The target was a DNA-binding protein of the MmcQ/YjbR family from Chloroflexota, possibly a single domain of it.

Target sequence: MVTDGDRAAEEGLAGIRAVLAGFEDVEERLSHGEAAWFVRGGRQVAMFADRHHDDRVAVWIAAPPGVQAALVAARPDRYFRPTYVGPRGWVGAWLDTDCDRDEIGGLLLMAVELARGGRHRRRR

The site was mostly helical, and the binder was a nanobody of 116 residues.

Starting binder sequence: EVQLVESGGGLVQPGRSLTLSCAASGFTVSNRYMGWYRQAPGKQRELVAAIFIAYTTYADSVKGRFTISRDNAKNSIYLQMNSLRPEDTALYYCAAFFAFPPKTYWGQGTQVTVSS

The two are predicted to dock like this:
């Protein structure tokens, strides 16, 4: 039997994969039982949070200073500060509600760029 | 229909400034990942600057000289280009990135020529 949560997780995960498949240097790995995405030779991009210590479906996305605060302040019904990585500025986006898919897609594109920053840097 | 229209290019002397504009229609610029790209003759198109929400990023070659900005009321983004150099000569494109489905929309381009 497929529940509404199962449908949200399946659709959400497929959407994230479709966006990130466009980047040859982005790899999917399993991290603490969830799908997670990394730039090869760089930093983590995002992590799927399928009912992770709750009954919600979300994606946690790396973000630069200011973006988490701005999104959570503007739309607390859509965005939140996730545990563990939230203090580092990551933003959580709910996927089991009416979300703005193109905005989340933009966050993923931004996160890929951030994860590439400093990759393969030469010495100072 | 998504459309992007660039303007503001021209012929200028080294050290001068130009402002490029990109008027968007068919979507709202406030919450879309957008950028300026450029292509010089014989070279690949390269990122110049991008903007999304509070996030901005710049190519190393233009950092400190160029500034990307957004005006939500005019549904437009801009590129302020200061201290122009001959190597900035290129056709400059506005781009908007959509994720569902993945698609990039491009403007027609506006020519910037920096020459003595």
């Amino acid at each position: 039997m497929v529940t509404d949560g199962d449908r949200a997780a399946e659709e959400g995960l497929a959407g994230i994969r479709a966006v990130l498949a466009g980047f040859e240097d982005v790899e999917e790995r399993l991290s603490h039982g969830e799908a997670a995405w990394f730039v090869r030779g760089g930093r983590q991009v995002a992590m799927f949070a399928d009912r992770h210590h709750d009954d919600r479906v979300a994606v946690w996305i790396a973000a630069p200073p200011g973006v988490q605060a701005a999104l959570v302040a503007a739309r607390p019904d859509r965005y939140f500060r996730p545990t563990y990585v939230g203090p580092r500025g990551w933003v959580g986006a709910w996927l089991d509600t009416d979300c703005d898919r193109d905005e989340i897609g933009g966050l993923l594109l931004m996160a890929v760029e951030l994860a590439r920053g400093g990759r393969h840097r030469r010495r100072r | 229909e998504v459309q992007l229209v660039e303007s503001g290019g021209g012929l200028v002397q080294p050290g001068r400034s130009l402002t490029l504009s990109c008027a968007a229609s068919g979507f709202t610029v406030s919450n879309r990942y957008m950028g300026w790209y450029r292509q010089a003759p014989g070279k690949q198109r390269e990122l110049v600057a991008a903007i999304f929400i509070a996030y901005t990023t710049y190519a190393d070659s233009v950092k400190g000289r160029f500034t990307i900005s957004r005006d939500n009321a005019k549904n437009s983004i801009y590129l302020q280009m200061n201290s122009l150099r001959p190597e900035d000569t290129a056709l400059y494109y506005c781009a908007a990135f959509f994720a569902f489905p993945p698609k990039t929309y491009w403007g027609q381009g506006t020519q910037v020529t920096v020459s003595s």

All structures and binding effects described here were computed, not measured. Residues are numbered sequentially along each chain, not by an antibody scheme, and all mutations were in the binder.

In the starting model, N31 and R32 of the binder's CDR1 faced an acidic patch formed by target D100, D102 and E103. Binder Y33, F52 and F97 lay along the adjoining target helix, around G106, L109 and M110. In CDR3, F100 reached target G15, V19 and R101.

## Variant 1: Y55A+F100M

Following Y55A+F100M, the target was predicted to be bound less well than by the starting design. In CDR2, Y55 had covered target P64, M110 and L114, whereas alanine met only V67. M100 kept the backbone hydrogen bond to target D102 and the contact with R101, but lost G15 and V19. The pose also shifted. Removing two rings probably cost nonpolar packing, although their shares could not be separated.

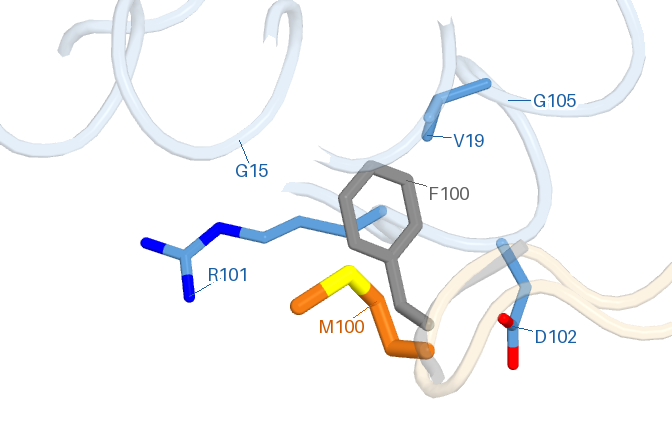
F100M near target G15, V19, R101 and D102, with the old side chain in gray, the new one in orange and target residues in blue. Dashes in these pictures mark polar contacts in a single prediction; some don't hold up in repeat predictions, and the text doesn't count them.

## Variant 2: F52Q+F100T

The computed effect of F52Q+F100T on binding was roughly neutral, and the starting design was retained. F52 in CDR2 had rested against target E103, G106, L107 and M110. Glutamine kept only E103 but hydrogen-bonded to its backbone, while T100 merely grazed the target. In the shifted pose, binder R32 moved its salt bridge from target D100 to D102. The new interactions may have offset the lost packing.

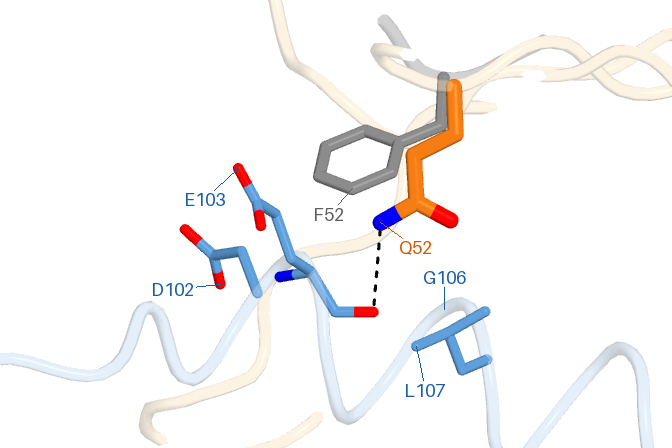
F52Q near target E103, G106 and L107, with the old binder laid onto the new pose.

## Variant 3: Y55F+A99G

Incorporating Y55F+A99G raised the predicted affinity, making this the best design so far. Without its hydroxyl, ring 55 stayed on target M110 and exchanged P64 and L114 for E113. G99 gave up alanine's contact with target G105 but kept the backbone hydrogen bond to D102. Its neighbor F100 lost its own bond to that residue and gained target I104. Glycine may have let CDR3 settle differently against the helix, but neither mutation was tested alone.

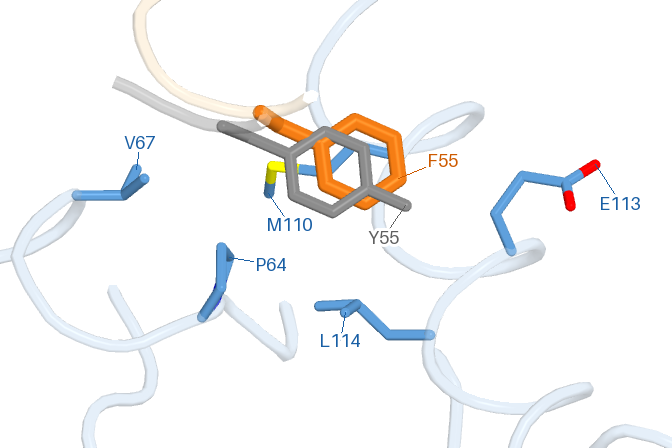
Y55F near target P64, M110, E113 and L114.

## Variant 4: R32Y+Y33V+F55Y+P101M

With R32Y+Y33V+F55Y+P101M engineered into it, the binder was expected to be a far looser partner, and the mutations were dropped. No reliable pose emerged, so only the old contacts offered clues. Tyrosine could not reproduce the salt bridge from R32 to target D100, and valine was probably too short to span target G106, L109 and M110 as Y33 had.

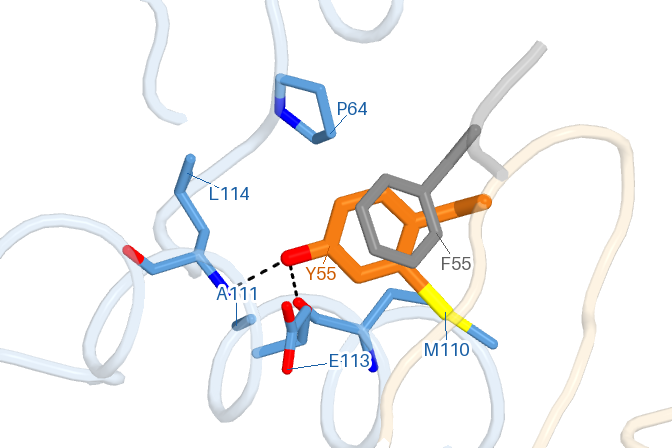
F55Y near target P64, M110, E113 and L114.

## Variant 5: F97R+F98W

The complex bearing F97R+F98W was modelled as looser than that of the best design so far, variant 3. The contacts did not explain this, since these CDR3 positions still touched target L109 and D102, respectively. One possibility was that arginine paid a price for bringing a charge next to a nonpolar leucine.

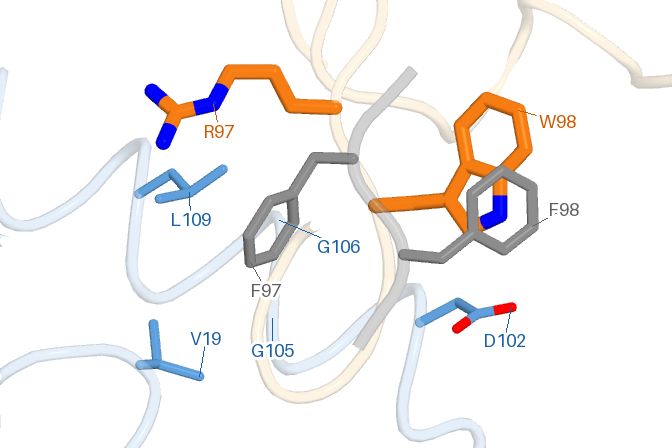
F97R+F98W near target V19, D102 and L109.

## Variant 6: R32K+F52I+I53L+P102G

Following R32K+F52I+I53L+P102G, the target was predicted to be bound better than by variant 3, and all four mutations were carried forward. K32 formed a salt bridge with target D102, where arginine had paired with D100. I52 kept target G106 and M110 but released E103 and L107, and residue 53 moved from target L71 to E103. G102 lost most of proline's packing against target A18 and V19.

Elsewhere, binder F55 gained target V67 and A70, and framework residue L47 reached target E113. The benefit may have come from this redistribution of contacts, and no single mutation could be credited.

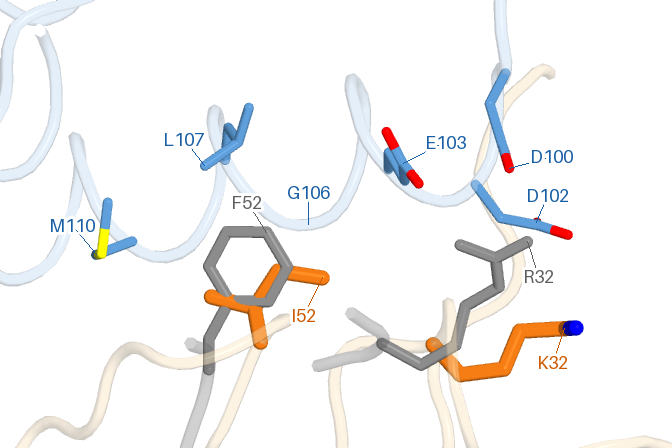
F52I+R32K near target D100, D102, G106 and M110.

## Variant 7: F100L+P101L

The computed effect of F100L+P101L on binding was unfavorable relative to variant 6. There, F100 occupied a pocket lined by target G15, I16, V19, L95, R101 and I104, of which leucine reached only R101. Binder residue 101 also lost its backbone hydrogen bond to target V19. Leucine preserved the nonpolar character of position 100 but apparently lacked the ring's reach.

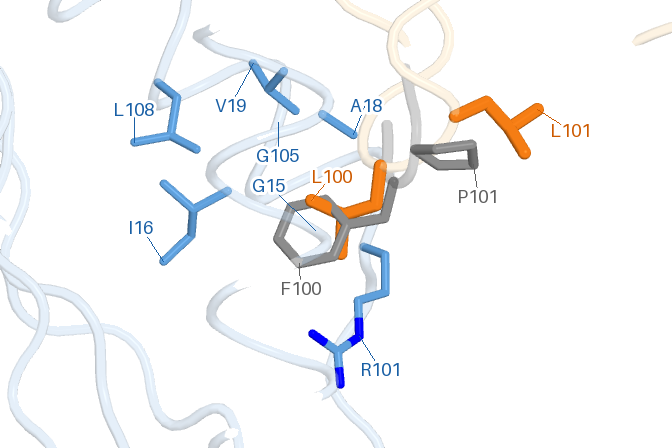
F100L+P101L near target G15, I16, V19 and R101.

## Variant 8: G99S+P101L

Incorporating G99S+P101L sharply reduced the predicted affinity. S99 kept the backbone hydrogen bond to target D102 and added contact with G105, but binder F100 lost target I16 and I104, and binder L101 again made no lasting contact. Even a small side chain at 99 may have lifted the neighboring ring partly out of its pocket, although P101L could have contributed.

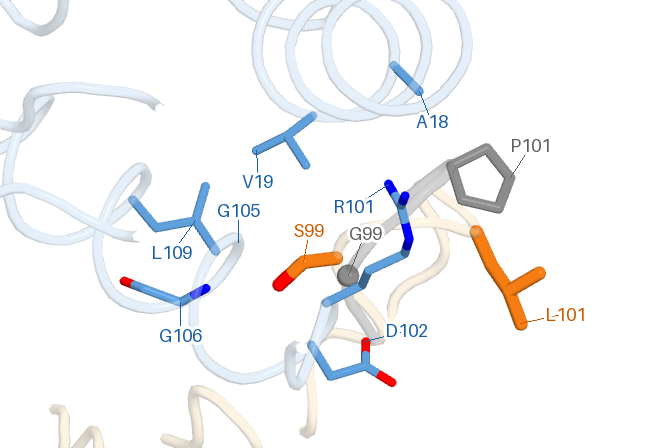
G99S+P101L near target A18, V19, D102 and G105.

## Variant 9: L53T+F98W

With L53T+F98W, the binder was expected to be a much looser partner than variant 6. Threonine scarcely reached target E103, against which leucine had packed. W98 made fuller contact with target D102 than phenylalanine had, while binder F100 exchanged target V19 for G12. These modest changes did not account for so large a decline. Both variants containing F98W had fared badly, but each carried a second mutation.

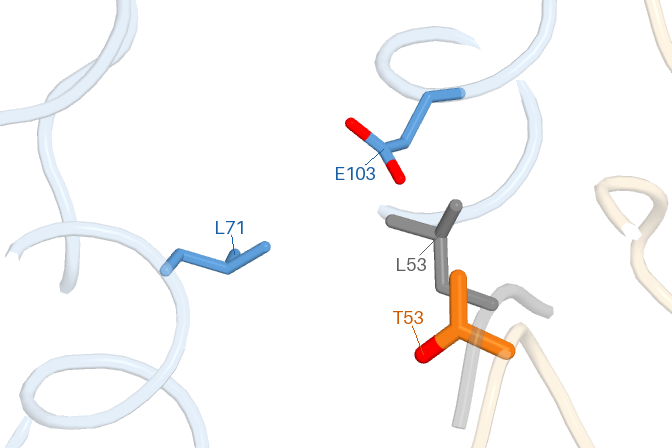
L53T near target L71 and E103.

## Variant 10: L53V+F100G

The complex bearing L53V+F100G was modelled as far looser than that of the best design so far, and its geometry was uncertain. Glycine removed the entire side chain from the pocket around target G15 and I104, while valine shortened the one facing target E103. Losing packing in two loops at once was a plausible cause.

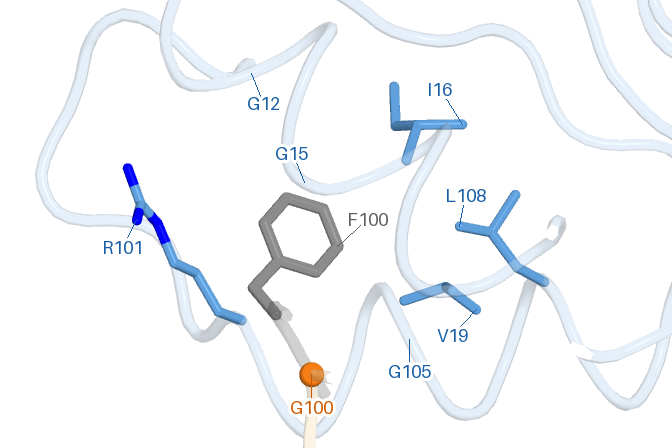
F100G near target G15, I16, V19 and R101, with the variant laid onto the earlier design's pose.

## Variant 11: N31V+G102D

Following N31V+G102D, the target was predicted to be bound far less well than by variant 6, with no dependable pose. Valine could not make the side-chain hydrogen bond that N31 had offered target D100. At binder position 102, aspartate replaced a flexible glycine lying close to the nonpolar target V19. Either the missing bond or the added charge might have been responsible.

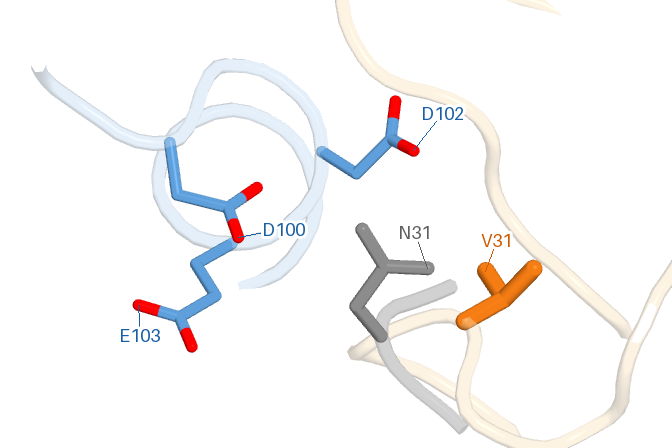
N31V near target D100, D102 and E103.

## Variant 12: V29I+P101S

The computed effect of V29I+P101S on binding was favorable, and this became the best design so far. Residue 29 in CDR1 had no stable contact with the target before or after. S101 lost proline's backbone hydrogen bond to target V19 and only brushed A18. Binder N31 and Y33 gained packing against target D102 and M110, respectively, while binder F97 and F100 shed some contacts. The direct contacts did not explain the improvement, which may have reflected a change in loop shape.

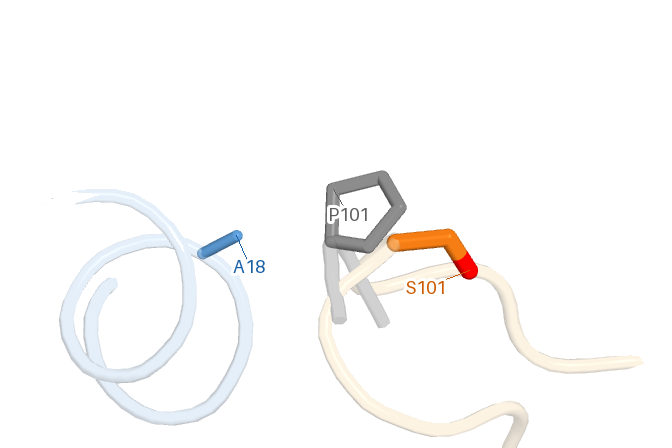
P101S near target A18.

## Variant 13: K32Y+Y33W+G99H+F100D

Incorporating K32Y+Y33W+G99H+F100D greatly lowered the predicted affinity relative to variant 12, and the binder could not be placed with confidence. The mutations removed the lysine that paired with target D102, enlarged two residues facing the helix, and substituted a carboxylate for the ring in a largely nonpolar pocket. Any of these could have disrupted the interface.

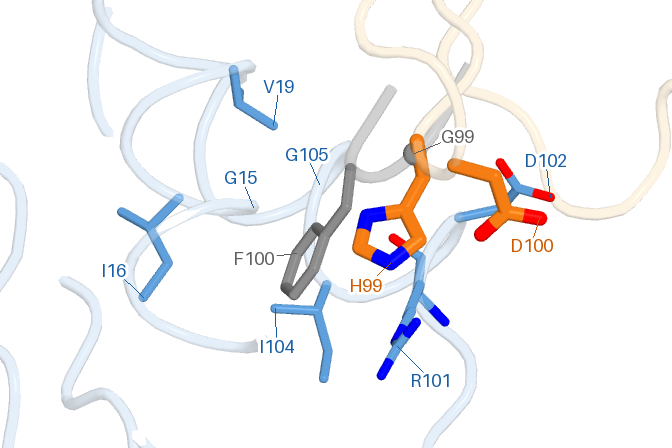
F100D+G99H near target G15, R101, D102 and I104, with the variant laid onto the earlier design's pose.

## Variant 14: F100W+G102L

With F100W+G102L introduced, the binder was expected to be a looser partner than variant 12. Tryptophan kept target G15, L95, R101 and I104 and added V19, and binder L102 packed against target A18, which glycine had only skimmed. However, binder N31 and Y33 lost their packing against target D102 and M110. Extra bulk in CDR3 may thus have come at the expense of the fit of CDR1.

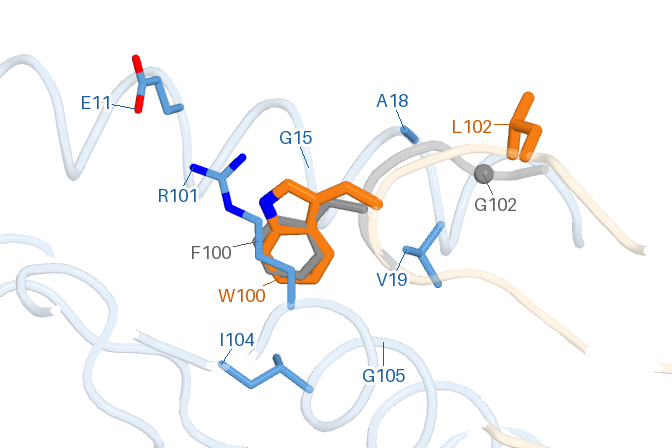
F100W+G102L near target G15, A18, V19 and I104.

## Variant 15: Y33P+L53I

The complex bearing Y33P+L53I was modelled as far looser than that of the best design so far, and no trustworthy pose was found. Proline removed the ring covering target G106, L109 and M110, and would also have constrained the CDR1 backbone. It was the likelier cause, since earlier designs had accommodated isoleucine at 53.

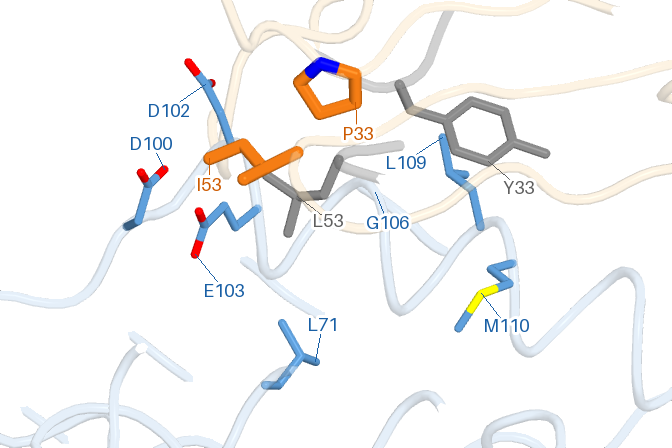
Y33P+L53I near target E103, G106, L109 and M110.

## Variant 16: N31Y+F98K+G99E+S101M

Following N31Y+F98K+G99E+S101M, the target was predicted to be bound much more weakly than by variant 12, and the new contacts could not be determined. N31 and G99 had hydrogen-bonded to target D100 and D102, whereas F98 and S101 had hardly touched the target. Crowding by tyrosine, or repulsion between glutamate and the acidic patch, could have explained the loss.

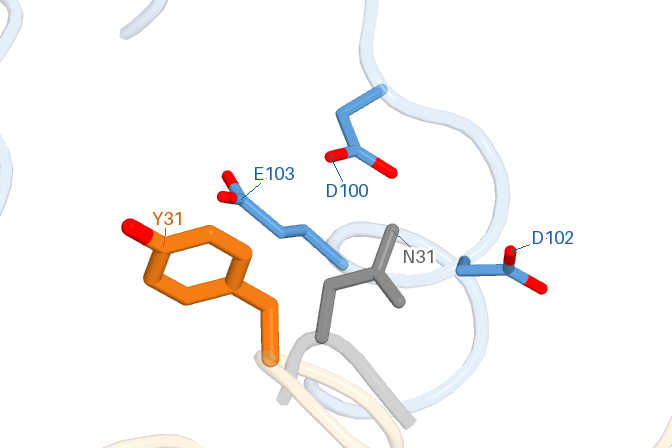
N31Y near target D100, D102 and E103, with the variant laid onto the earlier design's pose.

## Variant 17: Y33F+F97V+G99R+F100K

The computed effect of Y33F+F97V+G99R+F100K on binding was strongly unfavorable, and the pose was unresolved. Two side chains facing target L109 were trimmed, arginine replaced the glycine beside target D102, and lysine replaced the pocket ring near target R101. Despite the nearby acidic patch, long cationic side chains probably suited neither of the last two positions.

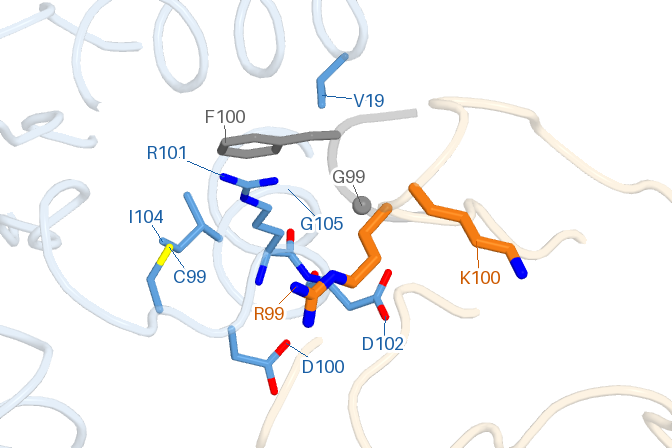
F100K+G99R near target D100, R101, D102 and I104, with the variant laid onto the earlier design's pose.

## The resulting design

Variant 12 was the best overall, with a confidently modelled interface and far better predicted binding than the start. It carried V29I+R32K+F52I+I53L+Y55F+A99G+P101S+P102G.

Final binder sequence: EVQLVESGGGLVQPGRSLTLSCAASGFTISNKYMGWYRQAPGKQRELVAAIILAFTTYADSVKGRFTISRDNAKNSIYLQMNSLRPEDTALYYCAAFFGFSGKTYWGQGTQVTVSS

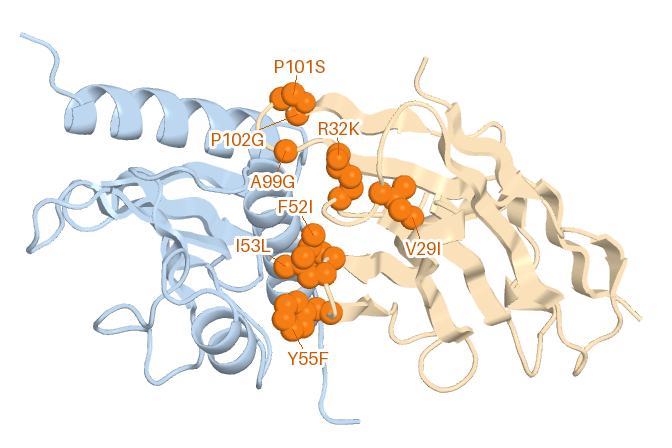
The final complex, with the target in pale blue, the binder in pale orange and side chains that differ from the start as orange spheres.

At the target's acidic patch, the predictions favored a hydrogen-bond donor at binder position 31 and a positive charge at 32, with N31 meeting target D100 and K32 meeting target D102. Along the target helix from E103 to M110, they favored aromatic rings at binder 33 and 97 and aliphatic side chains at 52 and 53. Binder F55 extended this surface to target V67, A70 and L71, while binder L47 and T57 rested against target E113.

In CDR3, the predictions favored glycine at 99, its backbone bonded to target D102, followed by phenylalanine at 100 among target G15, L95, R101 and I104. No variant that replaced this ring improved, although one with threonine held level in a shifted pose. Small residues were preferred at binder 101 and 102.

The changes to avoid were bulk or charge at 99, charge at 100, and loss of the ring at 33 or of the polar partners at 31 and 32. Because mutations always came in groups, these preferences remained inferences from combinations.